The target was an EPS-associated transcriptional regulator of the MarR family, from Thermodesulfobacteriota.

Target sequence: MNNTYEKEIRYRLLKLLSHDPHLTQREMSQKMGISLGKINYCLSQLAEKGMVKIGRFKGSKNKIGYIYNLTPGGLEEKARLTLSFLRHKKQEYEEIKKQIEELTKEAEQGGLSIF

Starting minibinder sequence: SRKEYIEELVSMAEAVKTDDDFRKFLIRLIVIFAGWLEDLPDGPLYDAMEDIIDKAFENPTAGNAEKIKELIKEAFN

Folding the sequences together gives this model.
């Protein structure tokens, strides 16, 4: 449970940051529909593992802004998770396909018309 | 809560023994403070939080952990 859910959050965050490293943590929370606390923790873990690099820069009115860039390791993890989820989705597709075949066969044996 | 996050940061700073421990602490510090600074108005706390981050980067070694801890405690006491 934790492992699958945590992998999903990690994947979604890496995907968001690959498209826009300038997202604020509040924007990440809003786009993903998860708490700021979970975003905060996940970002810390990604940075600690070297998958995200945190940059600081002076923005408008001399305020510090933060940027969250994927490292080569972060891009590799994103790719690994993409393949893992693709495999899972293919398995789901085959199961649904099998269920449809079974239901179709049952309907035909009972003389039911799908139309 | 803010108090729980500050307690976490102080605890991490107290546990720093190696430069790698300080790196992990610095990452956590930056991520927590970055999230709060998004909504914090200009003022003494804002300035103190940025100063803490600046000082942590100036000496990113285990020997700096005590100083950074005390600065955190001063800003959020």
């Amino acid at each position: 449970m934790n492992n699958t859910y945590e992998k999903e959050i990690r994947y979604r965050l890496l995907k968001l940051l690959s498209h826009d490293p300038h997202l604020t943590q509040r924007e990440m929370s809003q786009k993903m529909g998860i708490s700021l606390g979970k975003i905060n923790y996940c970002l810390s873990q990604l940075a600690e593992k070297g998958m995200v690099k945190i940059g600081r820069f002076k923005g408008s009115k001399n305020k510090i802004g933060y940027i969250y860039n994927l490292t080569p390791g972060g891009l590799e993890e994103k790719a690994r998770l993409t393949l893992s989820f693709l495999r899972h989705k293919k398995q789901e597709y085959e199961e649904i396909k099998k269920q449809i075949e079974e239901l179709t066969k049952e309907a035909e044996q009972g003389g039911l018309s799908i139309f | 809560s803010r108090k729980e996050y500050i307690e976490e940061l102080v605890s991490m700073a107290e546990a720093v023994k190696t430069d790698d421990d300080f790196r992990k602490f610095l990452i956590r510090l930056i991520v927590i403070f970055a999230g709060w600074l998004e909504d914090l108005p200009d003022g003494p706390l804002y300035d103190a939080m940025e100063d803490i981050i600046d000082k942590a980067f100036e000496n990113p070694t285990a020997g700096n952990a005590e100083k950074i801890k005390e600065l955190i405690k001063e800003a959020f006491n």

All structures and outcomes described here were predicted by computation and assessed at the binding interface, rather than measured.

## Round 1: L71E

The mutation L71E, in the binder's fourth helix, left predicted binding essentially unchanged. Neither the leucine nor the glutamate made lasting contact with the target, which probably explains why the added charge mattered so little. The starting sequence remained the working design.

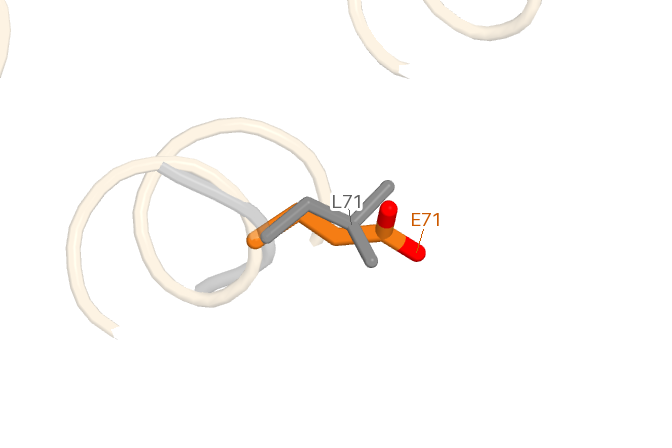
L71E, with the old side chain in gray and the new in orange; target residues, blue in the close-ups, are too distant to appear here. Each close-up shows one of several predicted models, with close polar atoms joined by dashes; the text follows the consensus of the predictions, so the two can differ.

## Round 2: S11E, P44E and Y46R

With S11E, P44E and Y46R, the binder was predicted to bind better. Position 11 in helix 1 and position 44 in helix 3 stayed clear of the target. Y46, also in helix 3, had rested against the target's K63, and arginine brought a like charge close to that lysine. This would ordinarily be unfavorable, so the contacts did not explain the gain. All three mutations entered the working design.

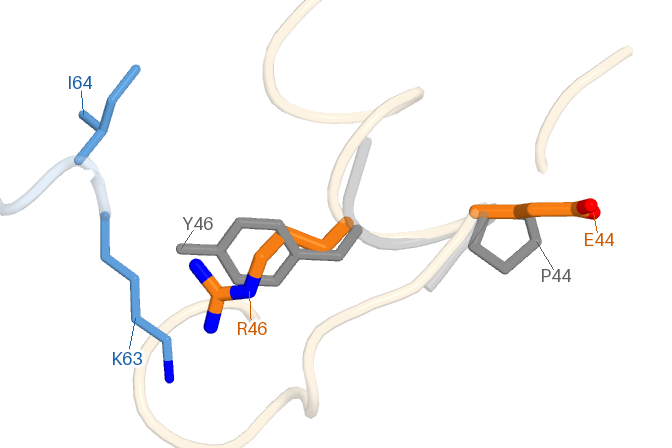
Y46R and P44E, shown with the target's K63 and I64.

## Round 3: V31Y, D54E and F57Y

Together, V31Y, D54E and F57Y were expected to hurt considerably. In helix 3, position 54 kept its salt bridge to the target's R56, and position 57 still lay against that arginine. In helix 2, Y31 retained the backbone hydrogen bonds that V31 had made to the target's Q25 and N40. Its ring, however, traded valine's packing against N40 for the target's L43, A47, I54 and Y68, and it hydrogen-bonded to the I54 backbone.

Nearby, the binder's I30 lost the target's Y66, while E38 gained a hydrogen bond to the target's Y68 but lost its packing against Q25 and its bond to the R26 backbone. The bulky tyrosine may have displaced helix 2, although it was not tested alone. The mutations were discarded.

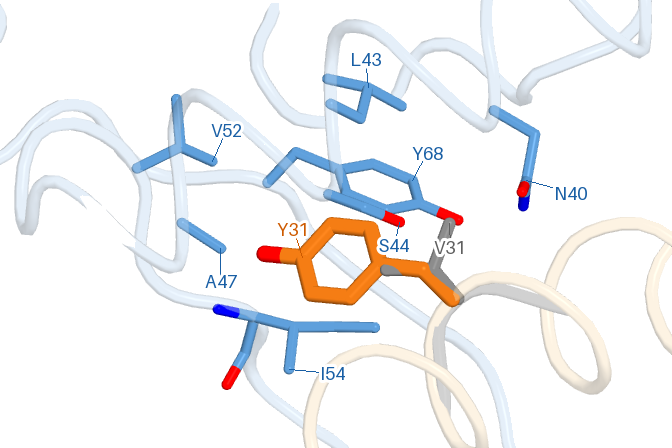
V31Y among target residues including N40, L43, A47, I54 and Y68.

## Round 4: F57I

On its own, F57I was expected to help. Both the aromatic ring and the smaller, branched isoleucine lay against the target's R56, so no new partner accounted for the improvement. Isoleucine may have fitted this part of helix 3 more comfortably, though the contacts left the reason open. It was carried forward.

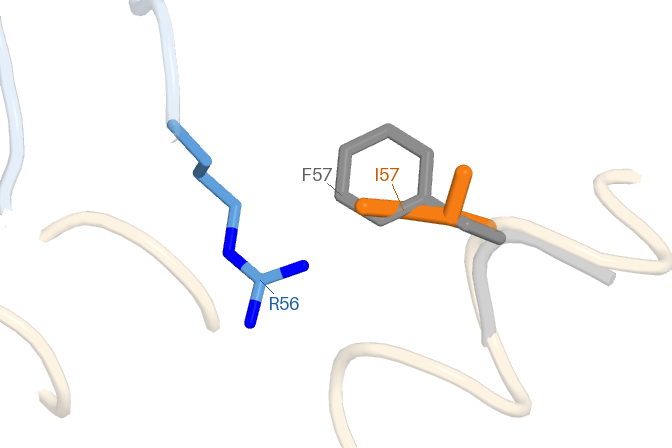
F57I beside the target's R56.

## Round 5: L26Q, W36M and L37M

The helix 2 mutations L26Q, W36M and L37M gave a binder predicted to bind better. Positions 26 and 36 had no persistent target partner before or after. At position 37, methionine took over leucine's contact with the target's Y66. A flexible, sulfur-containing side chain can sit well against an aromatic ring, but with the partners unchanged, the gain could not be traced to any one mutation. All three joined the working design.

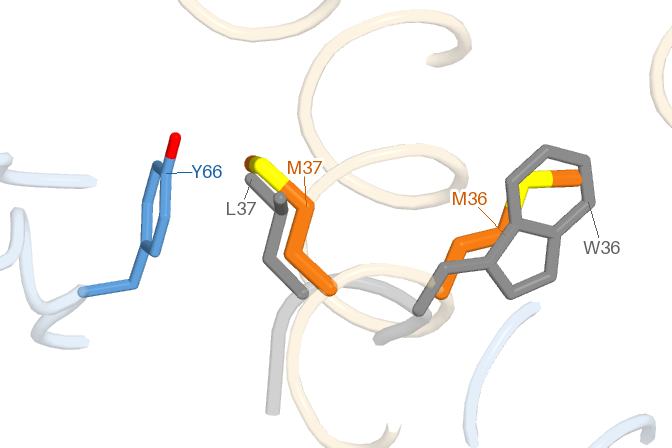
L37M and W36M, shown with the target's Y66.

## Round 6: K24V, R46E and E50W

A design carrying K24V, R46E and E50W was predicted to bind far worse. V24, in helix 2, still touched the target's E48 but could not form lysine's salt bridge. In helix 3, E46 lost the faint contact that arginine had with the target's K63 and I64, while W50 spread beyond the target's I64 onto R56 and Y66. The binder's Y5 gained the target's N40, but I30 and I53 lost Y66 and R56, respectively. Either the missing charge pair or crowding by tryptophan could have contributed, and the set was dropped.

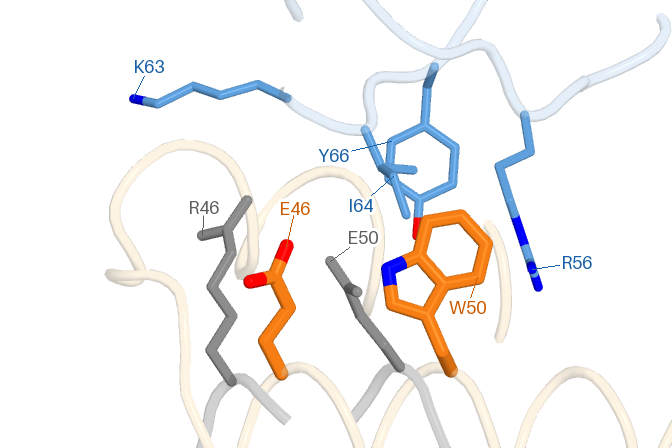
E50W and R46E near the target's R56, K63, I64 and Y66.

## Round 7: R23K

R23K made no appreciable difference to predicted binding. The arginine, in helix 2, had hydrogen-bonded to the backbone of the target's E48, whereas the shorter lysine found no regular partner. That bond therefore appeared dispensable. The working design kept R23.

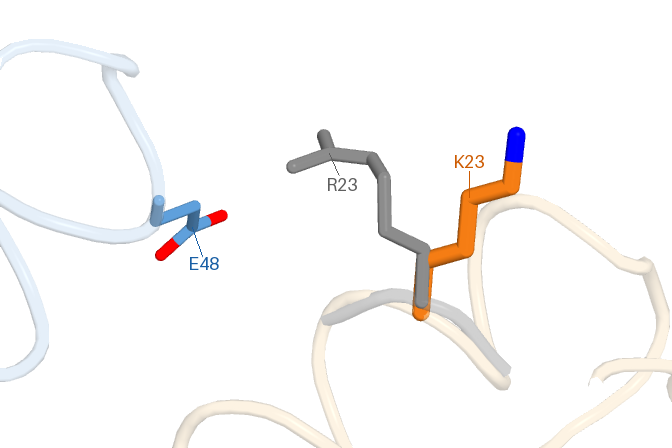
R23K near the target's E48.

## Round 8: V10I, P41E and I57E

V10I, P41E and I57E were together expected neither to help nor to hurt. Position 10 in helix 1 and position 41 in a loop remained out of contact. I57 only grazed the target's R56 in the working design, and glutamate formed a salt bridge with it. Since the binder's D54 already paired with that arginine, another acid may have had little to add. None was retained.

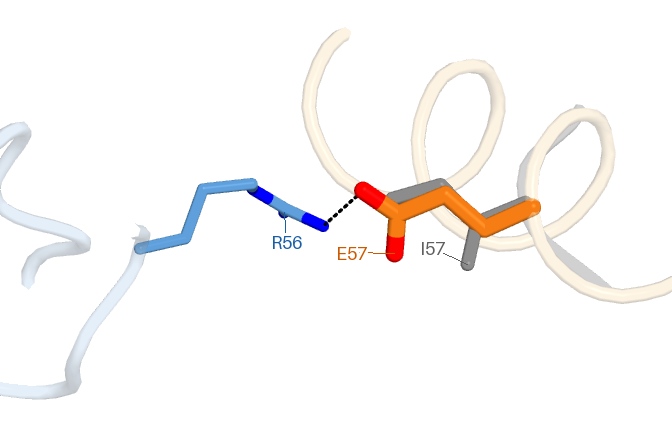
I57E beside the target's R56.

## Round 9: I27L

With I27L, the binder was predicted to bind about as well as before. Both isomers sat against the target's A47, suggesting that this helix 2 site accepted a medium-sized aliphatic side chain with either branching pattern. I27 stayed.

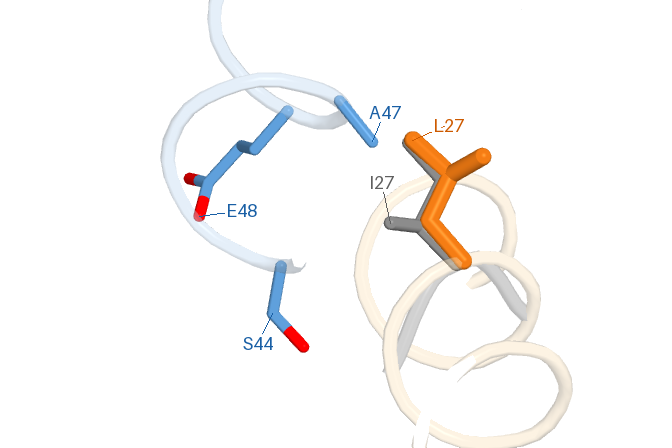
I27L facing the target's S44, A47 and E48.

## Round 10: R23H, I30V and M37D

Combining R23H, I30V and M37D, all in helix 2, had little predicted effect. H23 lacked arginine's hydrogen bond to the backbone of the target's E48. V30 kept the target's I54 but lost Y66, which D37 still touched as methionine had. Elsewhere, the binder's Y5 and I27 gained contact with the target's N40 and E48, respectively, perhaps offsetting the losses. The tolerance of aspartate suggested that position 37 need not be hydrophobic. The working design was unchanged.

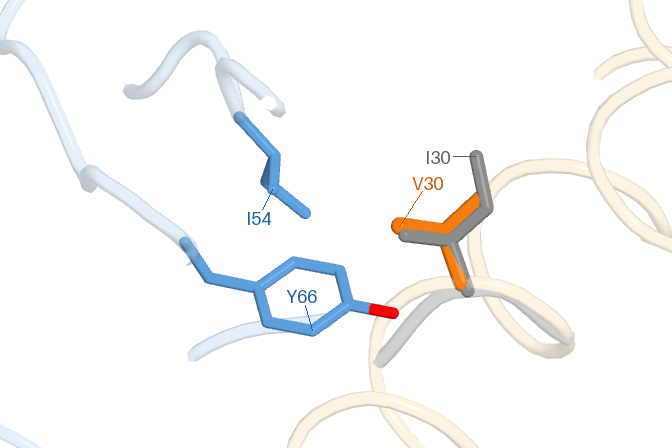
I30V with the target's I54 and Y66.

## Round 11: V31Y, A34V and I53V

The combination of V31Y, A34V and I53V was expected to hurt. Y31 again kept its backbone hydrogen bonds and reached the target's L43, A47, I54 and Y68 while giving up packing against N40. V34, a turn further along helix 2, added the target's I54 to alanine's contact with Y66. The shortened V53, in helix 3, only brushed the target's R56.

Despite some new contacts by I27 and E38, the binder lost the R23 hydrogen bond and K24 salt bridge to the target's E48, and I30 again parted from Y66. This recurrence was consistent with tyrosine being too large at position 31, without proving it. The mutations were not kept.

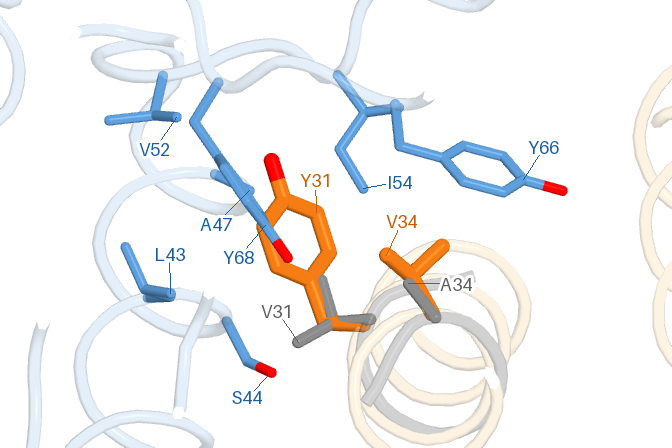
V31Y and A34V among target residues including L43, A47, I54, Y66 and Y68.

## Round 12: R28I

The single mutation R28I was predicted to make binding much worse. From helix 2, arginine had hydrogen-bonded to the target's N40 and S44 and lain against the serine. Isoleucine, short and without side-chain donors, scarcely reached S44. The binder's R23 and K24 also lost their polar links to the target's E48, and V31 its packing against N40. New bonds from the binder's E50 to the target's R56 and Y66 did not compensate. R28 thus appeared to anchor helix 2, and it was retained.

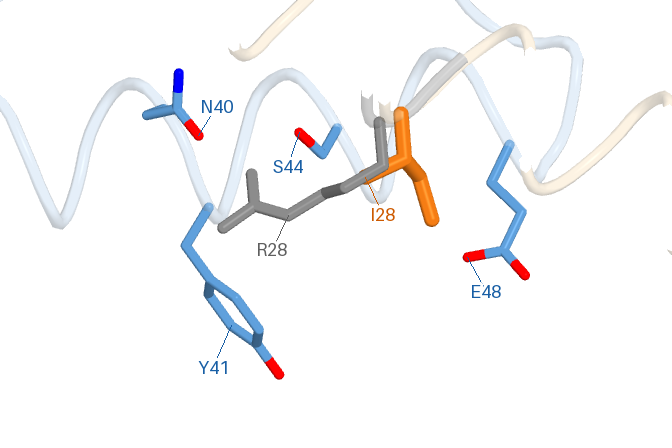
R28I facing the target's N40, Y41, S44 and E48.

## Round 13: K24R, I32L and I57M

Predicted binding held level with K24R, I32L and I57M. R24 preserved lysine's packing and salt bridge with the target's E48, suggesting that either basic residue would serve. L32, in helix 2, and M57 made firmer contact with the target's N40 and R56, respectively, than the isoleucines had. The binder's E50 also gained polar bonds to the target's R56 and Y66. These additions brought no clear benefit, and the set was not adopted.

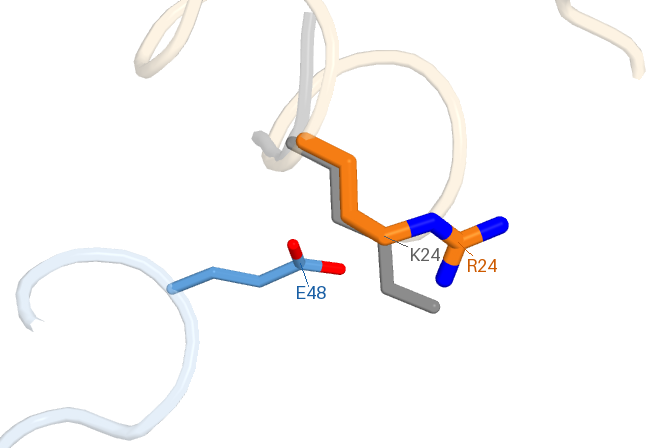
K24R beside the target's E48.

## Round 14: I30V

Tested alone, I30V was expected to be neutral. Valine here maintained isoleucine's contacts with the target's I54 and Y66, so this hydrophobic patch on the target's strands seemed content with a slightly smaller branched side chain. The working design kept I30.

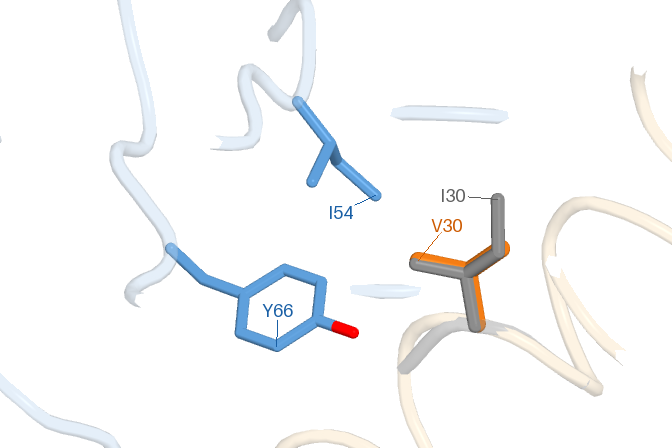
I30V against the target's I54 and Y66.

## Round 15: E38F

The E38F variant was predicted to bind worse. Glutamate, late in helix 2, had nestled against the target's T24 and Q25 and hydrogen-bonded to the backbone of Q25 and R26. Those residues begin a target helix, where exposed amide groups and the helix dipole favor a carboxylate. Phenylalanine touched T24 and R26 but could not replace the hydrogen bonds, the likely reason for the decline. The binder's M37 also lost the target's Y66. E38 was kept.

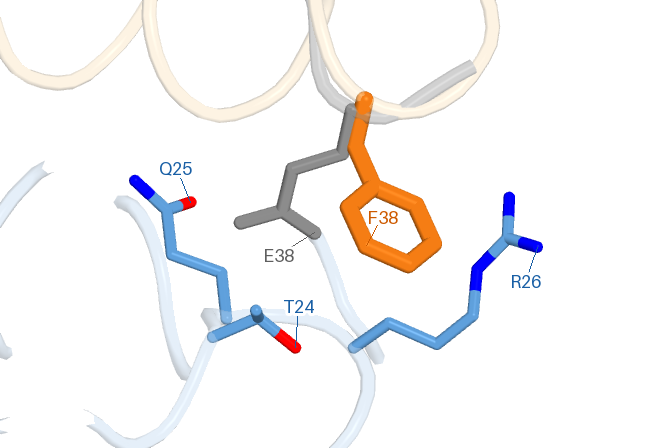
E38F at the target's T24, Q25 and R26.

## Round 16: I30H, V31G and G35F

I30H, V31G and G35F, all in helix 2, were expected to hurt badly. H30 held the target's I54 but lost Y66. G31 kept the backbone hydrogen bonds but had no side chain to fill the space against the target's N40 and L43. Where G35 had only skimmed the target's Q25, phenylalanine pressed against Q25, L36 and N40 and made a backbone hydrogen bond to R26. The binder's E38 and R46 gained interactions too. Lost packing, glycine's weak helix propensity or the bulk of F35 may have outweighed these gains, and all three mutations were discarded.

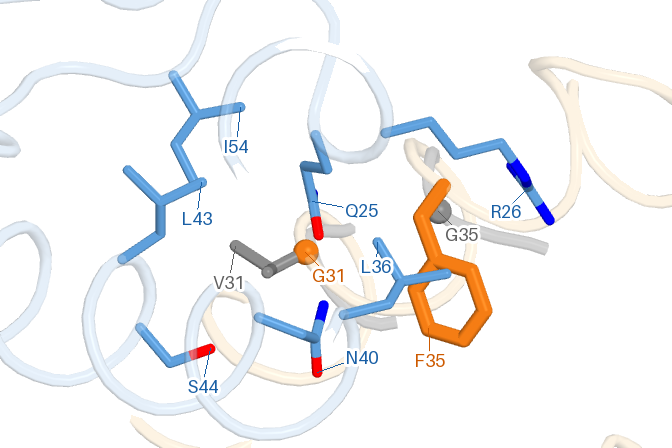
V31G and G35F among target residues including Q25, R26, L36, N40 and L43.

## Round 17: Y5F, I30T and I57L

With Y5F, I30T and I57L, the binder was predicted to bind far worse. F5, in helix 1, lost tyrosine's marginal contact with the target's G37 and N40, and L57 remained at the fringe of R56. T30 still met the target's I54 and Y66, but brought a hydroxyl to a patch where the similarly sized valine had been tolerated. Although the binder's I27 gained the target's E48, K24 lost its salt bridge there, and R28 lost its hydrogen bonds to N40 and S44. Disruption of that anchor plausibly explained the decline, but which mutation caused it was unclear. None was kept.

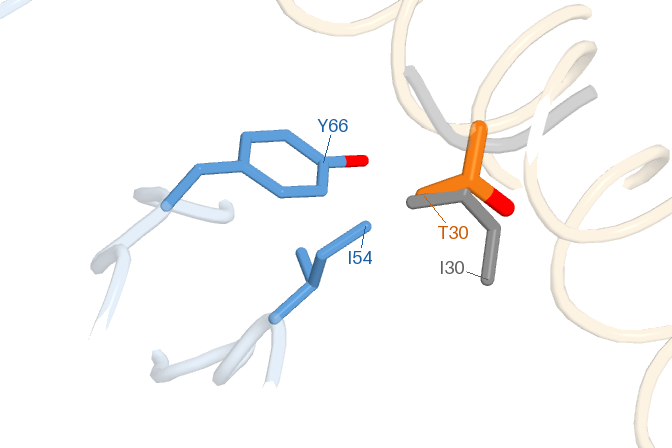
I30T with the target's I54 and Y66.

## Round 18: V10I, M12R and K67L

V10I, M12R and K67L were expected to leave binding much as it was. These positions, in helices 1 and 4, made no sustained contact with the target in either form. The binder's Y5 settled against the target's N40 without evident benefit, and the working design stood.

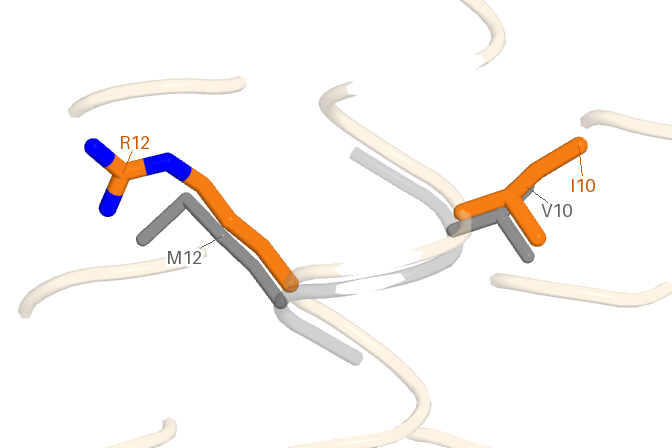
M12R and V10I, with no target residue near enough to be drawn.

## What the predictions favored

The best design overall was the working design from round 5, carrying S11E, L26Q, W36M, L37M, P44E, Y46R and F57I. It was predicted to bind far better than the starting sequence, and its interface was modelled with confidence.

Final sequence: SRKEYIEELVEMAEAVKTDDDFRKFQIRLIVIFAGMMEDLPDGELRDAMEDIIDKAIENPTAGNAEKIKELIKEAFN

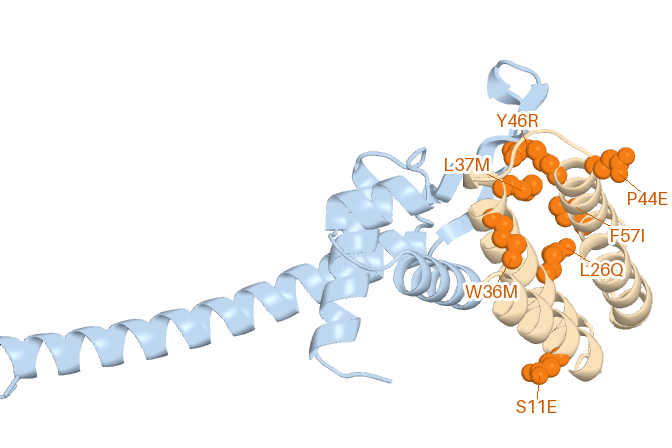
The final complex, with the target in pale blue, the binder in pale orange and the side chains that differ from the start as orange spheres.

The predictions favored a binder whose second helix carried most of the interface. The clearest preferences, each supported by a single mutation, were for R28, donating hydrogen bonds to the target's N40 and S44, and E38, accepting them from the backbone of the target's Q25 and R26. Around these, the predictions favored a basic residue at 24 opposite the target's E48, isoleucine or leucine at 27 against A47, and isoleucine or valine at 30 against I54 and Y66. Evidence from combined mutations pointed to a compact hydrophobic residue at 31, with valine fitting against the target's N40 and L43. Positions 23 and 37 were more permissive.

The best design also paired the binder's D39 and D54 with the target's R26 and R56, and placed A34, E50 and I53 against the target's Y66, I64 and R56, respectively, though none of these was varied alone. At 57, isoleucine was preferred to phenylalanine.

Above all, the predictions argued against hydrophobic replacements for R28 or E38. More tentatively, they disfavored polar residues at 30, glycine at 31, and large aromatic residues at 31, 35 or 50, whose extra contacts came in designs that had lost established ones.